Student: The target is NTF2-related export protein, from Laurasiatheria: MATSVDFKTHVDQACRAAEEFVNIYYETMDKRRRALTRLYLDKATLIWNGNVVTGLEALTNFFEMLPSSEFQVNMLDCQPVHEQATQAQTTVLVVTSGTVKFDGNKQHYFNQNFLLTAQSTPNNTVWKIASDCFRFQDWASS

The starting minibinder is: MDEELREAFEEILEEVREYFKDSEDFDRIVEVIAKMFRRARRKGVSARTFRRAMLSYIQYLRSNQ

Co-folded model of the target and the binder:
Amino acid sequence: MATSVDFKTHVDQACRAAEEFVNIYYETMDKRRRALTRLYLDKATLIWNGNVVTGLEALTNFFEMLPSSEFQVNMLDCQPVHEQATQAQTTVLVVTSGTVKFDGNKQHYFNQNFLLTAQSTPNNTVWKIASDCFRFQDWASS
Amino acid sequence: MDEELREAFEEILEEVREYFKDSEDFDRIVEVIAKMFRRARRKGVSARTFRRAMLSYIQYLRSNQ
């Protein structure tokens, strides 16, 4: 019975890709902010604490207006999205949580969700963000 | 263009005064916002984008107790 092993292997491979992507994402966010939008699709949408930002130009401008950051990811979960929910586009849901310090030396908890899509070439899979939702968490500030 | 951005900057500074005028961090917060304002002018960032980003930063600062 190979079905459950095949599914676990598929999930494991997606999560390894997600871990690599997340490492690149937050390193870029902290150290190479100007390059961050290269990780986004042209029509990607960000929801940042309820504020909607759509498209590469708006994302570039928004991210450049955020102060310098130091992210630390404490948890990462990922799950391949079923083909029934997409038009056969390879898609992975990635959920991160952890802490961030912005230029002001005050740490805050955050959660972030990415919907990643794969763009296959003959030799590579390139992951890009289609949807991004970020929120500061208040449950640790009581 | 520049006028709208200046208006957004002044509005943001007013909010900073409202919430942080007695904070030990007040001058540092103002300096960060001024740095972002100068960057917004240099790069042609809209007043809307500047305001939204700075309001998110103020929310972050207010939530950190």
């Amino acid at each position: 019975m190979a079905t459950s092993v095949d599914f676990k292997t598929h999930v494991d491979q997606a999560c390894r890709a997600a871990e690599e992507f997340v490492n690149i994402y937050y390193e870029t966010m902290d150290k190479r902010r100007r390059a961050l939008t290269r990780l986004y699709l042209d029509k990607a949408t960000l929801i940042w604490n309820g504020n909607v930002v759509t498209g590469l130009e708006a994302l570039t401008n928004f991210f450049e207006m955020l102060p310098s950051s130091e992210f630390q990811v404490n948890m990462l979960d990922c799950q391949p999205v079923h083909e029934q929910a997409t038009q056969a586009q390879t898609t992975v849901l990635v959920v991160t949580s952890g802490t961030v310090k912005f230029d002001g030396n005050k740490q805050h908890y955050f959660n972030q969700n990415f919907l990643l899509t794969a763009q296959s070439t003959p030799n590579n899979t390139v992951w890009k963000i289609a949807s991004d939702c970020f929120r500061f968490q208040d449950w640790a500030s009581s | 263009m520049d006028e709208e951005l200046r208006e957004a900057f002044e509005e943001i500074l007013e909010e900073v005064r409202e919430y942080f005028k007695d904070s030990e961090d007040f001058d540092r917060i103002v300096e960060v916002i001024a740095k972002m304002f100068r960057r917004a002018r240099r790069k042609g960032v809209s007043a809307r984008t500047f305001r939204r980003a700075m309001l998110s930063y103020i929310q972050y600062l207010r939530s950190n107790q």

Tutor: All structures and binding effects here are computed rather than measured, and they could be mistaken.

Student: Which is predicted to bind more strongly, the starting design or its Met36→Lys candidate?

Tutor: The candidate, by far, so it becomes the baseline. In the binder's second helix, Met36 only rests against target Met65. Lysine keeps that contact and hydrogen-bonds to the backbone of target Glu64 and Leu66, while binder Arg39 gives up its own bond to the Glu64 backbone. The new bonds may contribute, though contacts alone cannot establish the cause.

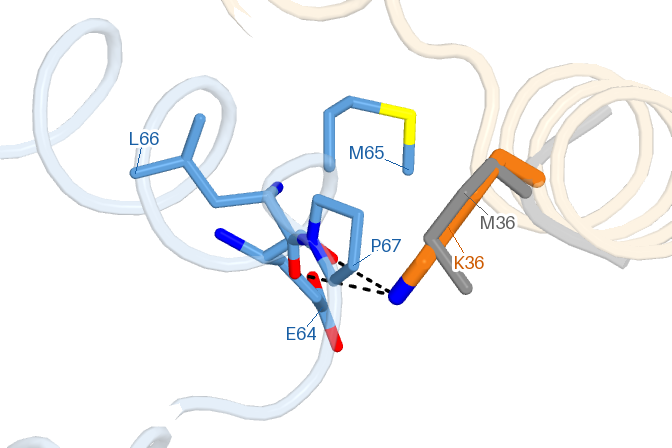
Met36→Lys beside target Glu64, Met65 and Leu66, with the old side chain gray, the new one orange and target residues blue. The close-ups each come from a single predicted structure, whose polar contacts are dashed; the text counts only contacts that most of the models share.

Student: Is Phe50→Leu a tighter or looser binder than the baseline?

Tutor: Much looser in the prediction, with no reliable bound pose. Phe50, in the third helix, only grazes target Met65, so contacts explain little. Its ring may support the binder's own fold.

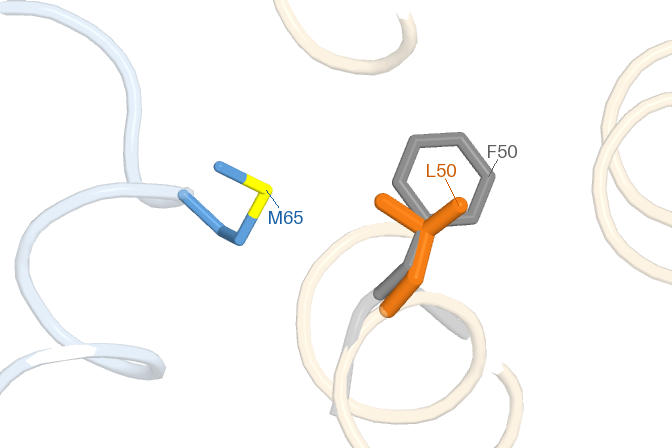
Phe50→Leu, overlaid on the earlier pose, near target Met65.

Student: Does Ala40→Arg help or hurt?

Tutor: It hurts predicted binding badly, leaving the docking uncertain. Ala40, in the second helix, sits against target Met65, where a long, charged side chain probably has no room.

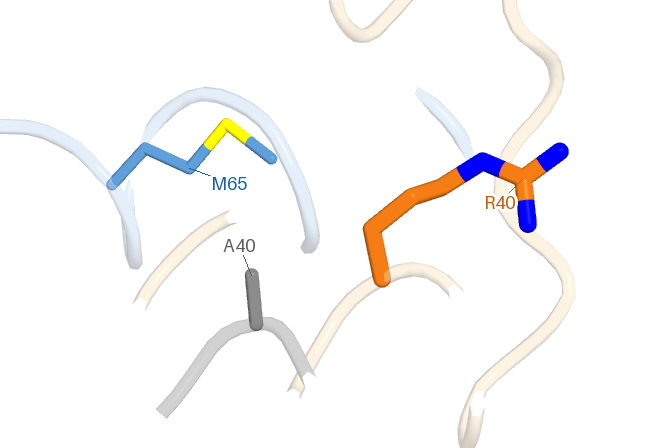
Ala40→Arg beside target Met65.

Student: Does Arg28→Ser bind less well than the baseline?

Tutor: Yes, far less well in the model, which finds no convincing complex. From the second helix, Arg28 forms a salt bridge with target Asp103 and a hydrogen bond with target Asn105. Serine is uncharged and probably too short to reach that loop.

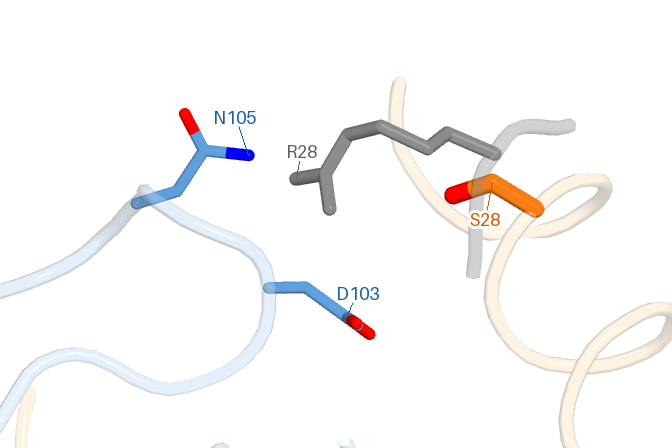
Arg28→Ser near target Asp103 and Asn105.

Student: Does Val45→Glu leave binding better or worse?

Tutor: Much worse, by prediction, and no dependable pose emerges. Val45, in the loop before the third helix, lies against target Asn61 and Met65. Burying a carboxylate beside methionine is likely costly.

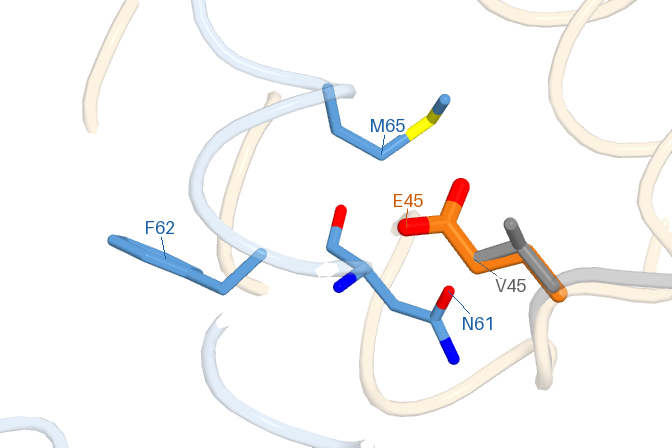
Val45→Glu, overlaid on the earlier pose, near target Asn61, Phe62 and Met65.

Student: Does Leu61→Glu gain or lose affinity?

Tutor: It loses a great deal of predicted affinity, and its placement is unresolved. Leu61, late in the third helix, leans on target Asn105. Glutamate may offer a poorer packing surface there.

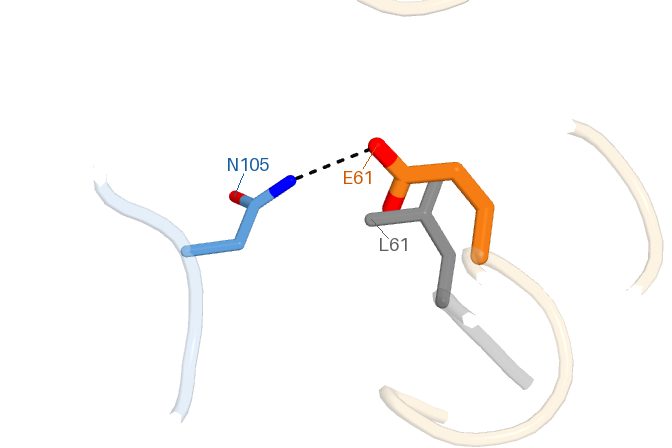
Leu61→Glu beside target Asn105.

Student: How does Leu61→Tyr rank against the baseline?

Tutor: The baseline is predicted to bind far more strongly, and this candidate also lacks a trustworthy pose. With both a charge and a large ring faring poorly, leucine's compact, nonpolar shape may matter, though one contact with target Asn105 hardly explains such losses.

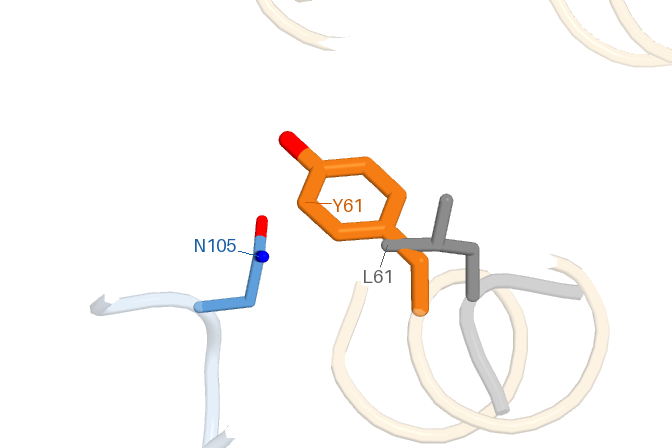
Leu61→Tyr, overlaid on the earlier pose, near target Asn105.

Student: Is Ser56→Met tighter or looser?

Tutor: The model makes it much looser and cannot place it reliably. Ser56, midway along the third helix, hydrogen-bonds to Trp48 on a target strand. Methionine removes the hydroxyl and probably crowds the site.

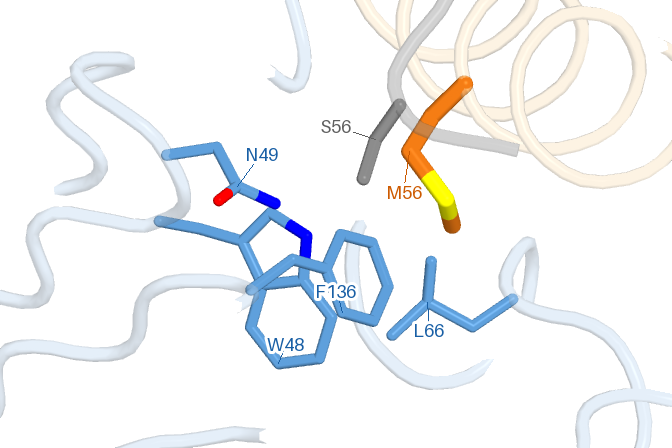
Ser56→Met among target Trp48, Asn49, Leu66 and Phe136.

Student: Does Val45→Ile help or hurt?

Tutor: It helps predicted binding and joins the baseline. Isoleucine touches the same target residues as valine, Asn61 and Met65. Its extra carbon may fill the space better while keeping it nonpolar, unlike glutamate.

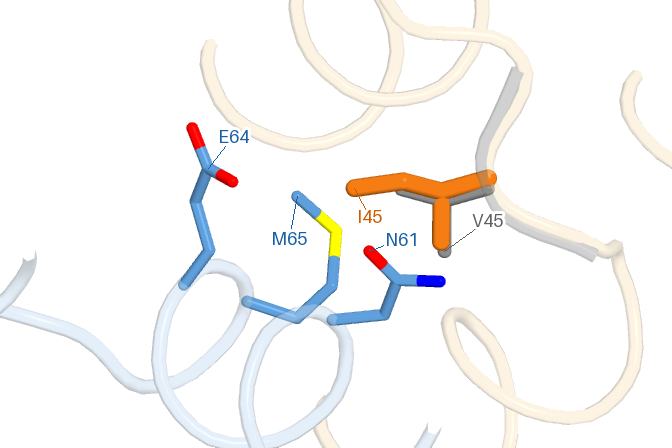
Val45→Ile beside target Asn61, Glu64 and Met65.

Student: Does Ala53→Val bind less well than that baseline?

Tutor: Yes, it is predicted to bind far less well. Ala53, in the third helix, nestles against target Phe62 and Met65. Valine also reaches target Leu66, but binder Thr49 loses target Phe62 and binder Ser56 loses its bond to target Trp48. The added bulk seems to wedge the surfaces apart.

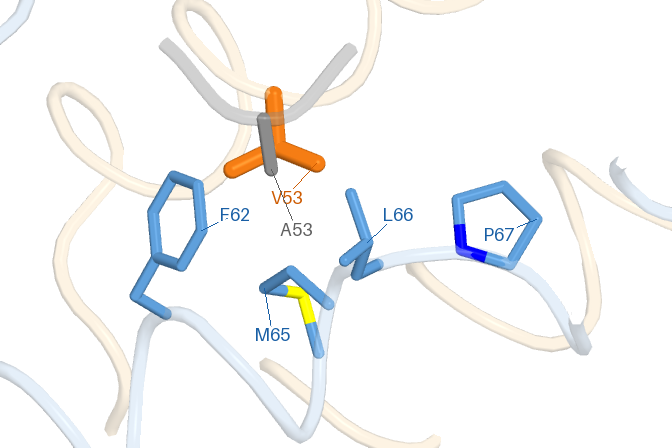
Ala53→Val against target Phe62, Met65 and Leu66.

Student: Is binding better or worse with Tyr60→Phe?

Tutor: Far worse, as computed. Tyr60, in the third helix, contacts target Lys101, Phe102, Asn105, His108 and Phe136, and hydrogen-bonds to the backbone of Phe102 and Lys106. Phenylalanine keeps most of the packing and bonds to target His108 through its own backbone, but loses both original bonds. Binder Tyr57 and Leu61 also let go of target Asn105, suggesting the hydroxyl anchors this region.

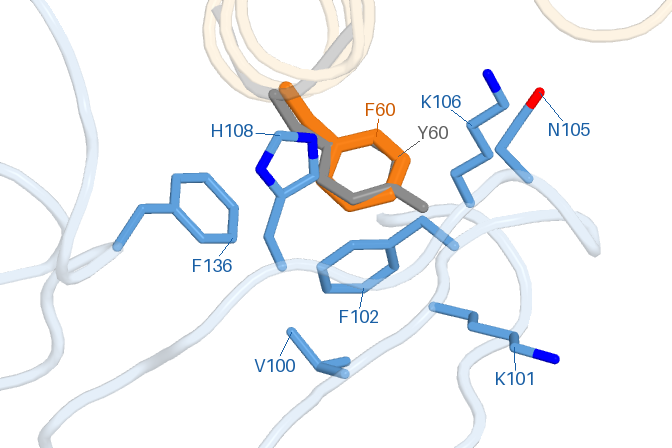
Tyr60→Phe among target Phe102, Lys106, His108 and Phe136.

Student: Does Tyr60→Ala gain or lose affinity?

Tutor: Predicted affinity falls steeply. Without ring or hydroxyl, alanine touches only target Phe102 and Phe136, and binder Asn64 loses its hold on target Lys106. The site is probably left underfilled.

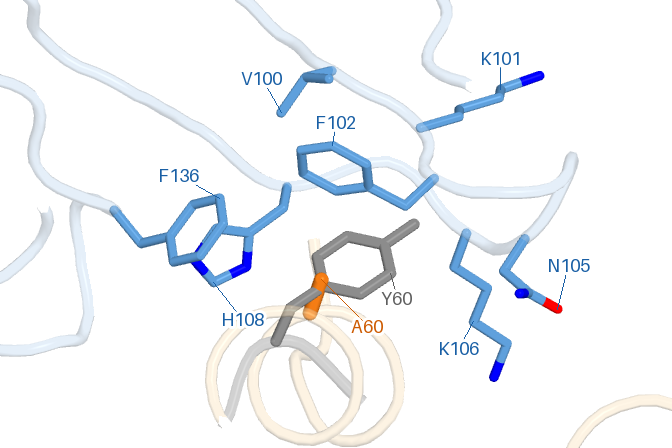
Tyr60→Ala among target Phe102, Lys106, His108 and Phe136.

Student: Which ranks higher, Val32→Thr or the baseline?

Tutor: The candidate is predicted to bind more strongly and is carried forward. Val32, in the second helix, touches target Pro67. Threonine, similar in shape, keeps that contact and adds packing and a hydrogen bond with target Asp103. Its hydroxyl seems suited to this acidic neighbor.

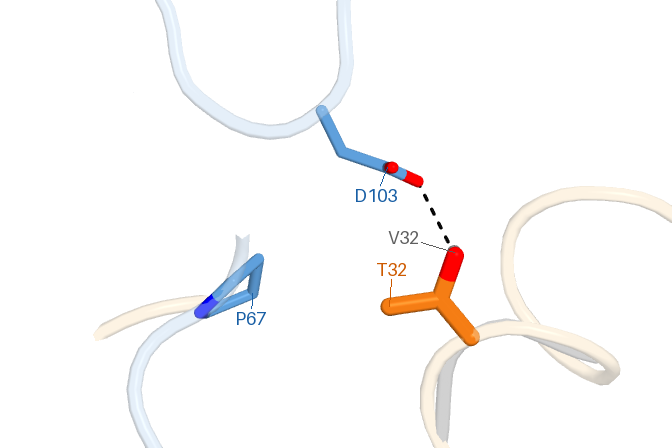
Val32→Thr beside target Pro67 and Asp103.

Student: Is Ala53→Trp tighter or looser?

Tutor: Far looser in the prediction, with no credible docking. If valine already crowds the space against target Phe62 and Met65, tryptophan presumably cannot fit.

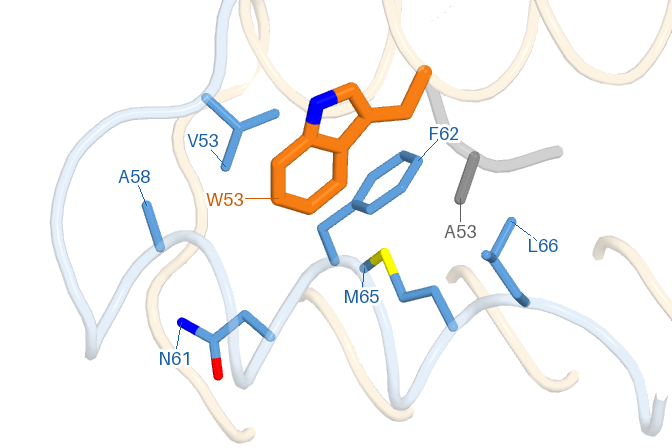
Ala53→Trp among target Phe62, Met65 and Leu66.

Student: Does Thr32→Ile help or hurt?

Tutor: It hurts modelled binding greatly. Isoleucine still touches target Asp103 but cannot hydrogen-bond to it, and the contact with target Pro67 disappears. As with valine, the missing hydroxyl probably matters, and extra bulk may add to the cost.

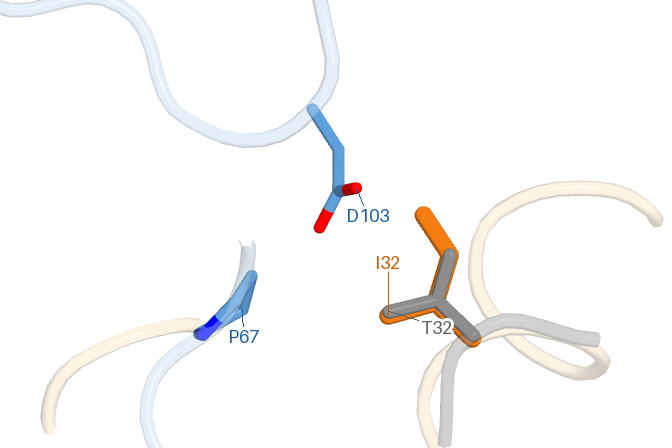
Thr32→Ile near target Pro67 and Asp103.

Student: Does Tyr60→His bind less well?

Tutor: Yes, the predicted loss is large, and the pose is uncertain. Histidine is aromatic and polar but shorter, so it probably cannot both pack against target Phe136 and reach the backbone of target Phe102 and Lys106.

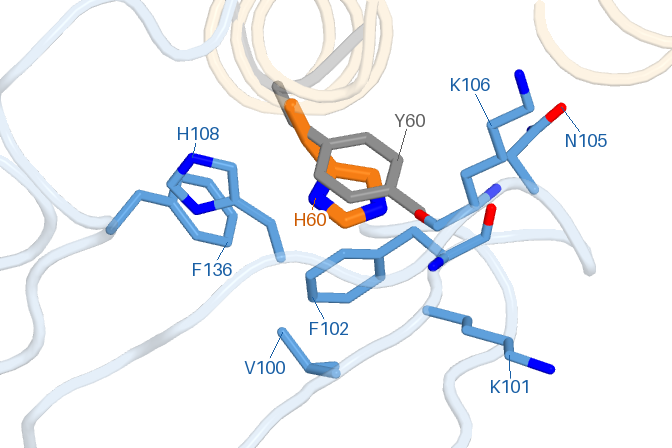
Tyr60→His among target Phe102, Lys106, His108 and Phe136.

Student: With Ser63→Thr, does the candidate hold the target better or worse than the baseline does?

Tutor: Worse, in the prediction. Ser63, near the end of the third helix, touches target His108. Threonine adds a hydrogen bond to it from its own backbone and a contact with target Asp138, but binder Thr32 stops packing against target Asp103, and binder Arg52 loses its bond to target Asn51. The added methyl may shift the binder.

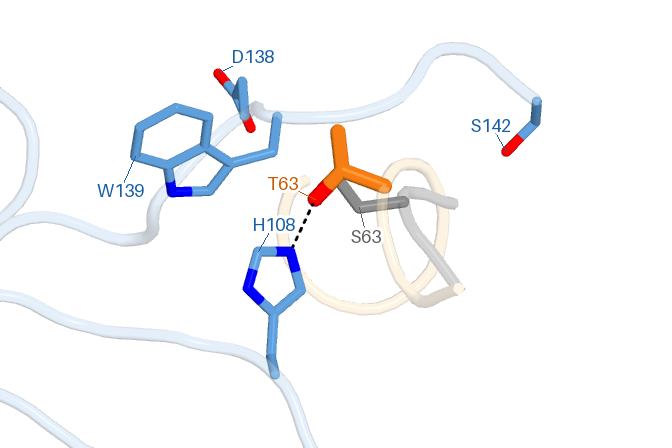
Ser63→Thr beside target His108 and Asp138.

Student: Does Arg52→Met gain or lose affinity?

Tutor: It gains predicted affinity and becomes the baseline. Arg52, in the third helix, hydrogen-bonds to target Asn51 and the backbone of target Val52. Methionine instead lies across target Asn51, Val53 and Phe62, a partly hydrophobic patch that plausibly suits it. Binder Arg48 takes over the Val52 bond, and binder Tyr60 gains one to the backbone of target Asn105.

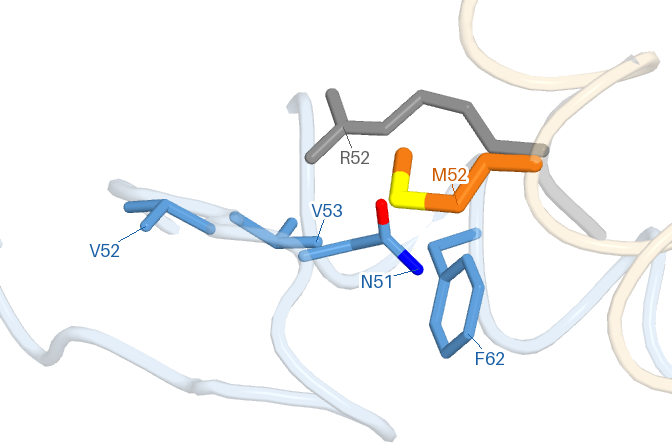
Arg52→Met among target Asn51, Val52, Val53 and Phe62.

Student: How does Lys36→Leu rank against the baseline?

Tutor: Their predicted binding looks about equal, so lysine stays. Leucine loses the bonds to the backbone of target Glu64 and Leu66, but keeps target Met65 and adds Pro67, while binder Arg39 trades its salt bridge with Glu64 for a backbone bond. Lysine's bonds therefore seem replaceable, and the contacts do not fully explain why methionine fared worse.

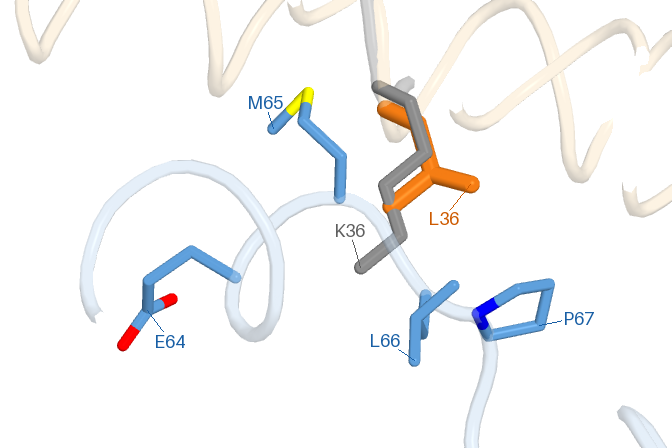
Lys36→Leu beside target Glu64, Met65, Leu66 and Pro67.

Student: Which design is best overall?

Tutor: Val32→Thr/Met36→Lys/Val45→Ile/Arg52→Met has a confidently modelled interface and is predicted to bind far better than the start. Its sequence is: MDEELREAFEEILEEVREYFKDSEDFDRIVETIAKKFRRARRKGISARTFRMAMLSYIQYLRSNQ

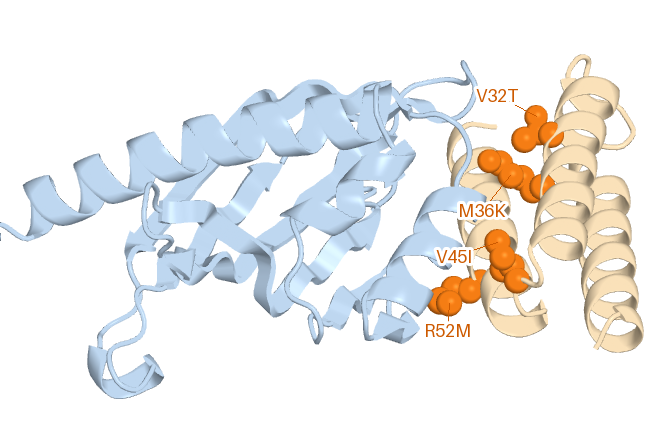
The final complex, with the target pale blue, the binder pale orange and side chains that differ from the start as orange spheres.

Student: What does this target want from a binder?

Tutor: Around the target's Phe62 and Met65, the predictions favor close nonpolar packing: isoleucine at binder position 45, methionine at 52, and little alanines at 40 and 53. Lysine and leucine serve about equally at 36.

At the target loop carrying Asp103, Asn105 and Lys106, they favor well-placed polar groups: arginine at binder position 28, threonine at 32, and tyrosine at 60, where ring and hydroxyl both seem needed. Small serines suit binder positions 56 and 63, facing target Trp48 and His108, and binder Phe50 and Leu61 are best retained.

They disfavor extra bulk at binder positions 40, 53, 56 and 63, negative charge at 45 or 61, and removing the polar groups at 28, 32 and 60, even when the replacement makes contacts of its own.